# Substitutions in a nanobody against a mobile element protein

The target is a mobile element protein from Candidatus Enterovibrio escacola: METFTLDIDNAPNVRFTGERVANAASFDNQSIGSSYNGQTGRWTELSLYKTKGGKFICHQVGRTRRQDERDRFSGKVSETLEEVKEFFGHRWLSKELYAEASIDDVVEVE

The starting binder is a 114-residue nanobody: QVQLVETGGGLVQPGGSLRLSCTASGFSLSTYPTTWYRQAPGKQRELVAVISPLGIYINYTDSVRGRFTISRDNTKNMVYLQMNSLKPEDTAVYYCNVVSRDSWGQGTQVTVSS

Predicted structure:
Amino acid sequence: METFTLDIDNAPNVRFTGERVANAASFDNQSIGSSYNGQTGRWTELSLYKTKGGKFICHQVGRTRRQDERDRFSGKVSETLEEVKEFFGHRWLSKELYAEASIDDVVEVE
Amino acid sequence: QVQLVETGGGLVQPGGSLRLSCTASGFSLSTYPTTWYRQAPGKQRELVAVISPLGIYINYTDSVRGRFTISRDNTKNMVYLQMNSLKPEDTAVYYCNVVSRDSWGQGTQVTVSS
């Protein structure tokens, strides 16, 4: 168990005791199949935490190496895995995060 | 100090195959996406292939799609680029890179010539 304090843009910081159960980082290129060199200086980091009290903390950071930009932080305190999936969605990076956390990203169909 | 090491380059005839390898000292490749780039003399470095940390997302530049295969073995801390049906225009120095480290290796030379 560890104490975390997470920044969230335009919101109070979130502090909790718990553990990080997963994280995933994207690559910093926008396109493939063009003559562009691919590097943008920006990437996304996703993190999922579980608190001592049994809640989930979803955190997303838009990282930048560019001098005239700042990192961007968003997050949510979630009670259920459904809320976690609502926050991160179903993009490839989120599926990487779910896989690390052993979360099934499945819709049951009768 | 963090270093990326590319190996497996060489001289090959058109239509031949090579397998490039990328590994790192000082950190684990399995935490980050890995990208292969190439740079021919007098040209800008261009993106060739990308693979996500667990391999769920893979993509290629159009000129190599169907001929090159990117893969990873996280237990060996290795990322590979299998290059088949090589053409003279594939001649370049090939580099692997990871975004969060801003790390570059020396590259490995691939020469496709009759």

The target site combines helix residues, including Trp92, Glu96 and Glu100, strand residues Asn23, Ala25 and Trp43, and loop residues such as Phe27, Asp28 and Arg65. Every structure and outcome here is a model's prediction, not an experimental result.

Numbering is sequential along each chain, and CDR1 to CDR3 are the nanobody's binding loops. Residues belong to the binder unless marked as the target's. Each step modifies the best design so far and is compared with it.

## Step 1: Gly55→Val and Ile56→Phe

The starting design cannot be placed reliably on the target, so these CDR2 residues have no known partners. Does enlarging both improve binding, or is it a liability?

Result: It is a predicted liability, and both substitutions are dropped. Placement remains uncertain, leaving no contacts to explain why.

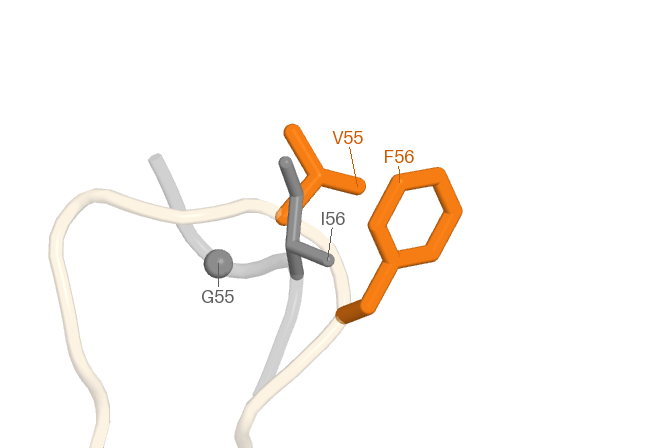
Gly55→Val and Ile56→Phe, with the old binder laid onto the new pose, old side chains gray and new ones orange; target residues, elsewhere blue, are too distant to draw. Dashes in these pictures mark polar contacts in a single prediction; the text follows the consensus of the predictions, so the two can differ.

## Step 2: Thr35→Arg

Thr35, in CDR1, also has no assignable contacts. Does a long, positive arginine weaken or strengthen the association?

Result: It weakens the predicted association and is discarded. Without a dependable complex, the cause is unclear.

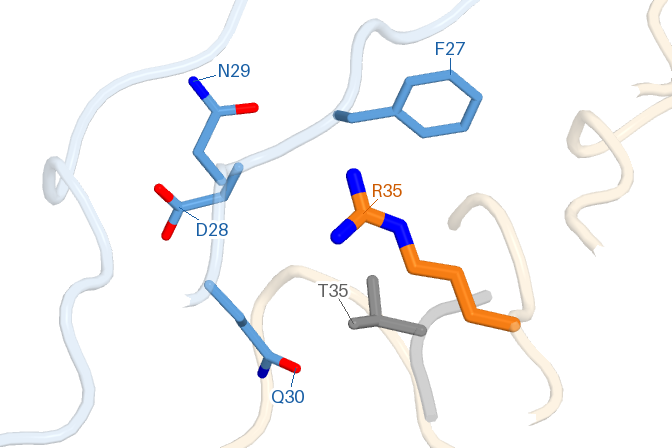
Thr35→Arg with target Phe27, Asp28, Asn29 and Gln30.

## Step 3: Tyr32→Val and Gly55→Ala

These substitutions remove a ring from CDR1 and add a methyl group to CDR2, at positions without established partners. Would you expect them to help engagement?

Result: Yes, they are predicted to help, and both are carried forward. The binder now has a defined position, where Ala55 grazes target Glu96 and Val32 makes no consistent contact. Alanine may stiffen its loop, but either substitution could be responsible.

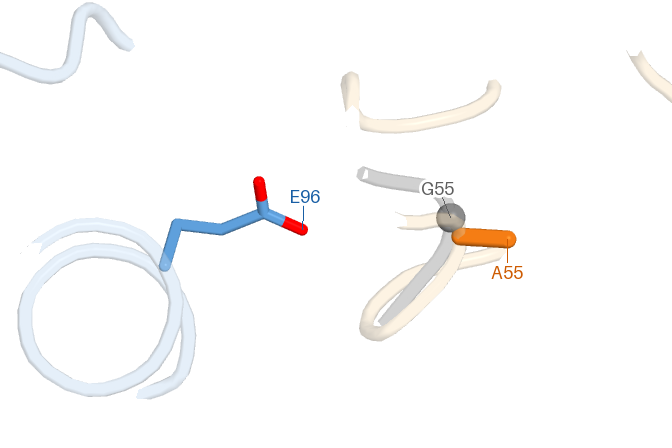
Gly55→Ala with target Glu96.

## Step 4: Ser52→Leu and Ser100→Gln

Ser52 in CDR2 rests against target Trp92 and Glu96, hydrogen-bonding to the latter. Ser100 in CDR3 brushes target Arg65. How does replacing both change binding?

Result: Predicted binding erodes sharply, and both serines stay. The variant has no reliable placement, perhaps because leucine adds bulk and cannot supply serine's hydrogen bond; Gln100 may also contribute.

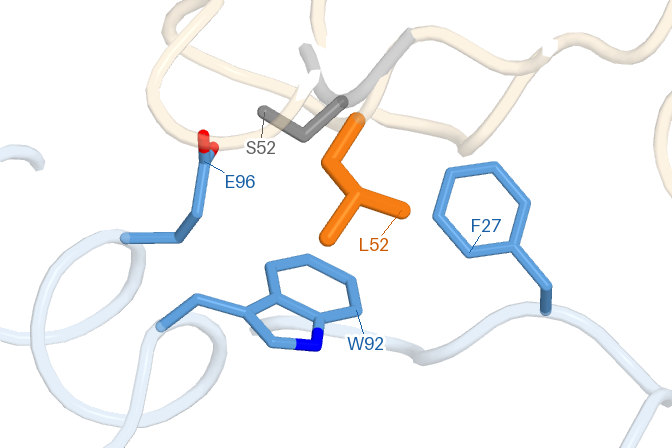
Ser52→Leu laid onto the earlier pose, with target Phe27, Trp92 and Glu96.

## Step 5: Ser52→Asp and Asn59→Leu

Ser52 bonds to target Glu96, while Asn59, also in CDR2, lies against target Ile32. Is this variant a poorer binder than the best design so far?

Result: Yes, it is predicted to be far poorer and is rejected, with no trustworthy contacts. Aspartate would put negative charge beside target Glu96, a plausible but unisolated cause.

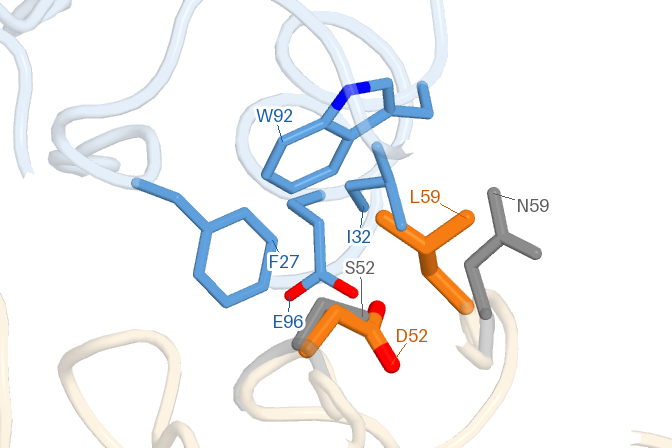
Ser52→Asp and Asn59→Leu laid onto the earlier pose, with target Phe27, Ile32, Trp92 and Glu96.

## Step 6: Thr35→Glu and Ile56→His

Thr35 lightly contacts target Phe27. Ile56 leans on target Lys95 and Glu96, with a backbone hydrogen bond to the latter. Is this more polar pair an improvement or a liability?

Result: It is a large predicted liability and is dropped. The complex becomes uncertain. Charge near an aromatic ring could be costly, as could losing isoleucine's packing.

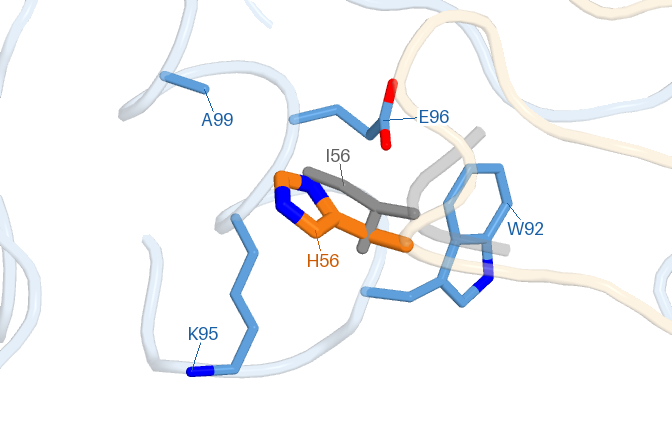
Ile56→His with target Trp92, Lys95, Glu96 and Ala99.

## Step 7: Tyr57→Val

Tyr57 in CDR2 nestles against target Phe27 and Trp92. Does valine weaken or strengthen the association?

Result: It greatly weakens the predicted association, so tyrosine stays. This substitution alone unsettles the complex, suggesting that a broad ring is needed to reach both target aromatics.

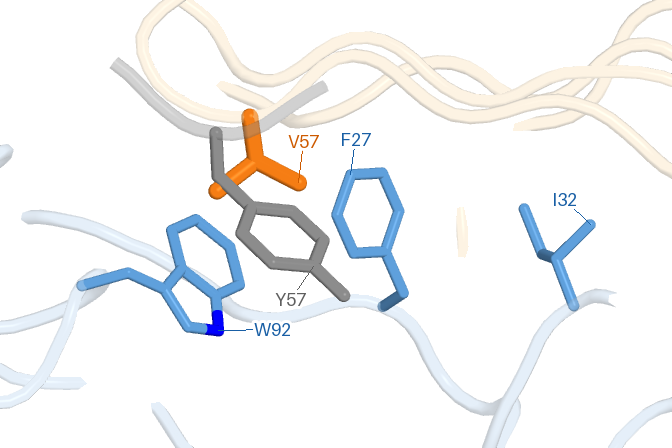
Tyr57→Val with target Phe27, Ile32 and Trp92.

## Step 8: Ser52→Tyr and Ala55→His

Both small residues meet target Glu96, Ser52 through a hydrogen bond and Ala55 only faintly. Would you expect rings here to help engagement?

Result: No, they are predicted to hinder it severely, and neither is kept. No clear binding arrangement emerges, possibly because the rings crowd the target helix.

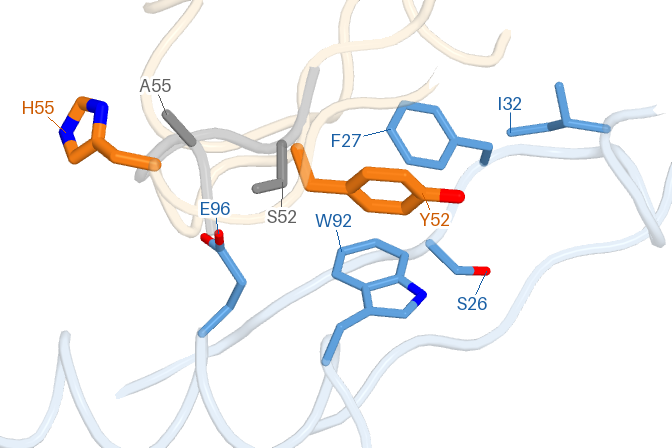
Ser52→Tyr and Ala55→His laid onto the earlier pose, with target residues including Phe27, Trp92 and Glu96.

## Step 9: Tyr57→Leu and Asp102→Lys

Tyr57 contacts target Phe27 and Trp92, and Asp102 in CDR3 forms a salt bridge with target Arg65. How do these substitutions change binding?

Result: Predicted binding falls steeply, and the pair is discarded. New contacts cannot be assigned. Leucine lacks tyrosine's flat face and lysine may repel target Arg65; either could explain the loss.

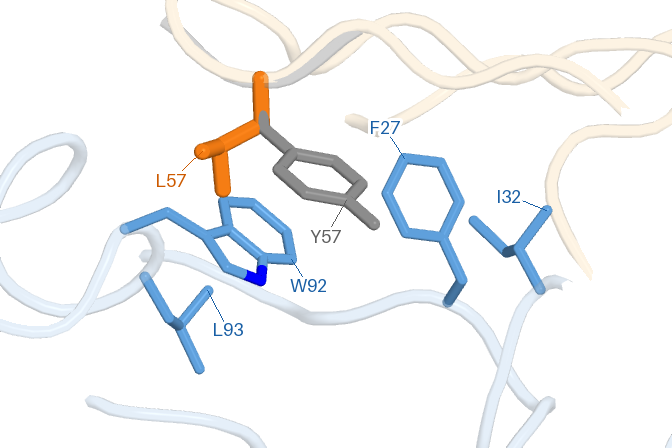
Tyr57→Leu laid onto the earlier pose, with target Phe27, Ile32, Trp92 and Leu93.

## Step 10: Ser52→Glu and Val99→Thr

Ser52 bonds to target Glu96. Val99 in CDR3 sits against target Phe27, Asp28 and Trp43, its backbone hydrogen-bonding to target Arg65. Is this variant a poorer binder?

Result: Yes, much poorer in the prediction, so it is set aside. Its placement is unresolved. Glutamate may crowd and repel target Glu96, while threonine brings a hydroxyl into largely aromatic surroundings.

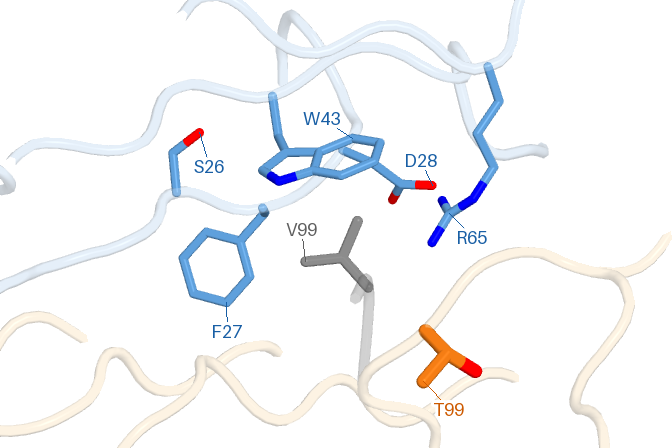
Val99→Thr laid onto the earlier pose, with target Ser26, Phe27, Asp28, Trp43 and Arg65.

## Step 11: Pro53→Lys and Ile58→Thr

In CDR2, Pro53 only skims target Glu96, and Ile58 has no lasting target partner. Do these substitutions improve binding, or are they a liability?

Result: They greatly improve predicted binding and are both carried forward. Lys53 forms a salt bridge with target Glu100 and hydrogen-bonds to the side chain and backbone of target Asn23, while its own backbone bonds to target Glu96. Thr58 makes no consistent contact.

Nearby, Leu54 settles against target Glu100. Ser52 loses its packing against target Glu96 but keeps the hydrogen bond, and Ile56 loses its contact with target Lys95 and its backbone bond to target Glu96. Lysine's fit to this acidic helix is the likeliest explanation for the gain, although it is not tested alone.

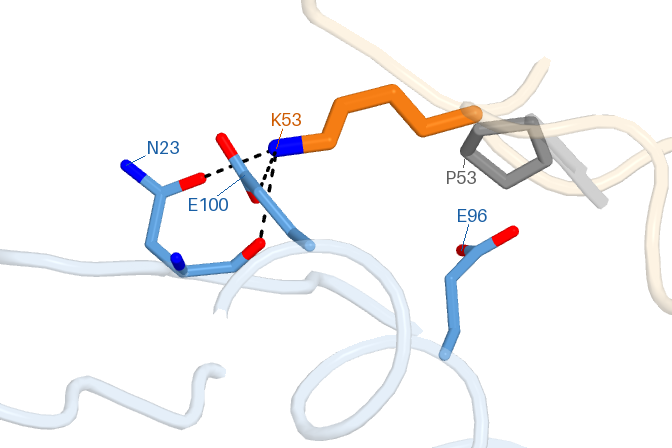
Pro53→Lys with target Asn23, Glu96 and Glu100.

## Step 12: Ile56→Leu

Ile56 now rests on target Glu96. Does its isomer, leucine, weaken or strengthen the association?

Result: It strengthens the predicted association and is kept. Leu56 makes only glancing contact with target Glu96 and Ala99, which does not explain the gain. Branching farther from the backbone might suit the loop better.

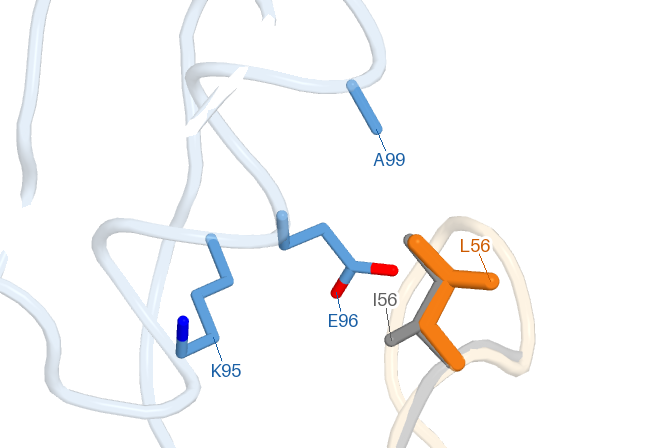
Ile56→Leu with target Lys95, Glu96 and Ala99.

## Step 13: Asp102→Thr

In the best design so far, Asp102 lies against target Arg65 without the earlier salt bridge. Would you expect threonine to help engagement?

Result: No, predicted engagement is about the same, and aspartate stays. Thr102 also lies against target Arg65, suggesting that negative charge is dispensable here.

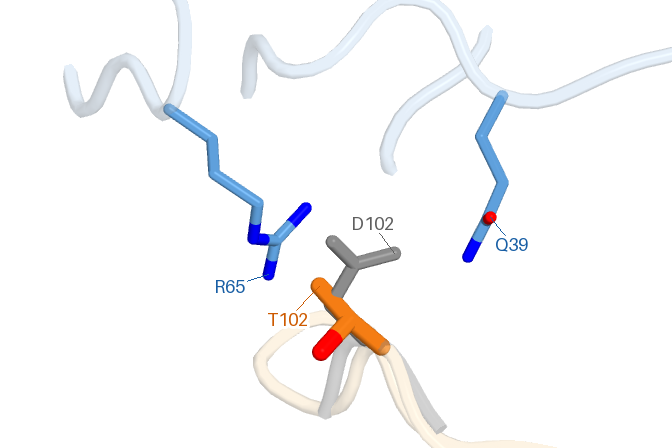
Asp102→Thr with target Gln39 and Arg65.

## Step 14: Thr34→Ile and Ser52→Asn

Thr34 in CDR1 grazes target Phe27, and Ser52 still bonds to target Glu96. How does this pair change binding?

Result: It badly erodes predicted binding and is dropped. The complex loses definition. Asparagine can donate hydrogen bonds but may be too large here; Ile34 could share the blame.

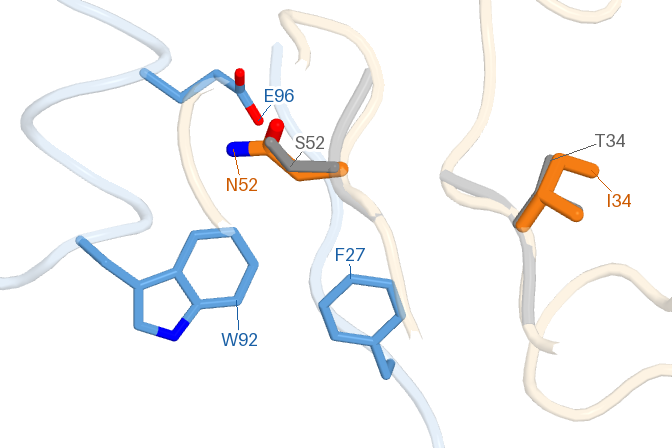
Thr34→Ile and Ser52→Asn laid onto the earlier pose, with target Phe27, Trp92 and Glu96.

## Step 15: Tyr57→Thr and Asp102→Glu

Tyr57 spans target Phe27 and Trp92, while Asp102 meets target Arg65. Is this variant a poorer binder than the best design so far?

Result: Yes, it is computed to be far poorer and is rejected, with no dependable placement. Glutamate preserves the charge at 102, so the missing ring is the likelier cause.

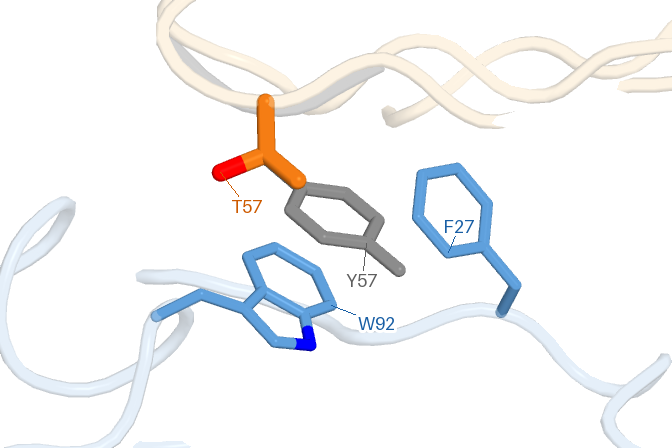
Tyr57→Thr laid onto the earlier pose, with target Phe27 and Trp92.

## Step 16: Ser52→His

Here Ser52, the hydrogen-bond partner of target Glu96, changes alone. Does histidine improve binding, or is it a liability?

Result: It is a major predicted liability, so serine remains. The binder no longer settles convincingly. Every replacement tried here is larger than serine, which suggests a tight space suited to a small hydroxyl.

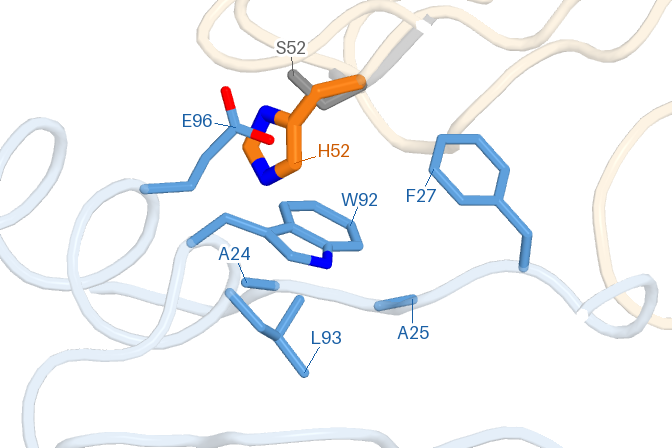
Ser52→His laid onto the earlier pose, with target residues including Phe27, Trp92 and Glu96.

## Step 17: Pro33→Thr

Pro33 in CDR1 fits against target Ala25 and Phe27. Does threonine weaken or strengthen the association?

Result: It weakens the modelled association drastically and is discarded. New contacts are uncertain, but proline probably provides both a nonpolar surface and a restraint on loop shape.

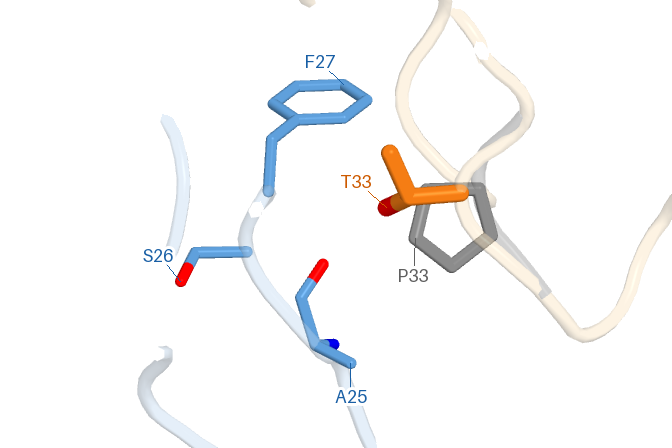
Pro33→Thr laid onto the earlier pose, with target Ala25, Ser26 and Phe27.

## Step 18: Tyr57→Arg and Val99→Ala

Tyr57 contacts target Phe27 and Trp92. Val99 now rests against target Asp28 and Trp43, keeping its backbone bond to target Arg65. Would you expect these substitutions to help engagement?

Result: No, they are expected to hinder it greatly, and neither is kept. No reliable complex emerges. Arginine puts charge between target aromatics and alanine may leave a gap, though their effects cannot be separated.

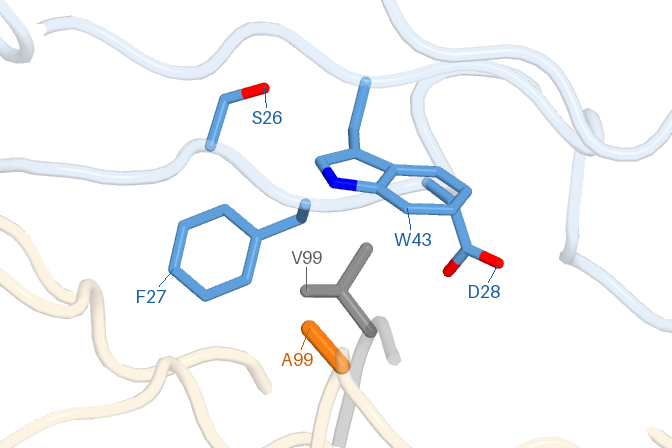
Val99→Ala laid onto the earlier pose, with target Ser26, Phe27, Asp28 and Trp43.

## What this target wants from a binder

The best design overall comes from step 12 and carries Tyr32→Val, Pro53→Lys, Gly55→Ala, Ile56→Leu and Ile58→Thr. Its interface is confidently modelled, and its predicted binding is far better than the starting design's.

Its sequence is: QVQLVETGGGLVQPGGSLRLSCTASGFSLSTVPTTWYRQAPGKQRELVAVISKLALYTNYTDSVRGRFTISRDNTKNMVYLQMNSLKPEDTAVYYCNVVSRDSWGQGTQVTVSS

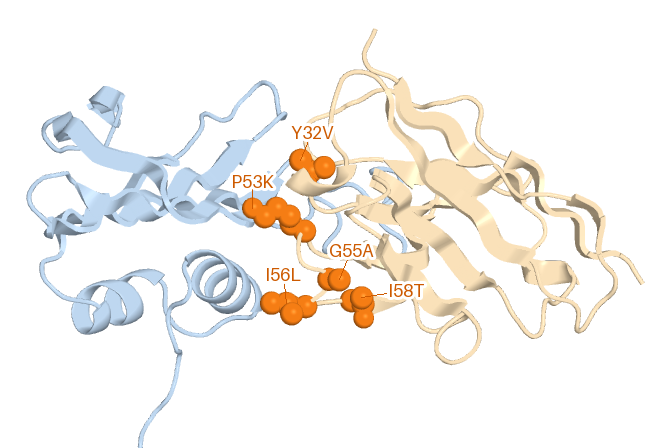
The final complex, with the target pale blue, the binder pale orange and side chains that differ from the start as orange spheres.

At the target's acidic helix, the predictions favor a small hydrogen-bond donor, Ser52, facing target Glu96, and a long positive side chain, Lys53, reaching target Glu100 and Asn23. Leu54 lies along that helix, and leucine is preferred to isoleucine at 56.

At the target's aromatic residues, they favor keeping rigid Pro33 against target Phe27, aromatic Tyr57 across target Phe27 and Trp92, and probably nonpolar Val99 beside target Trp43. Position 102 accepts aspartate or threonine. Untested Tyr37, Leu47, Val50 and Trp104 complete the interface around target Phe27, Asn29 and Gln39.

The predictions argue against enlarging Ser52, removing the ring at 57 or exchanging Pro33 for threonine. Charge at 35 and changes to Val99 also look unfavorable, although those positions are less clearly understood.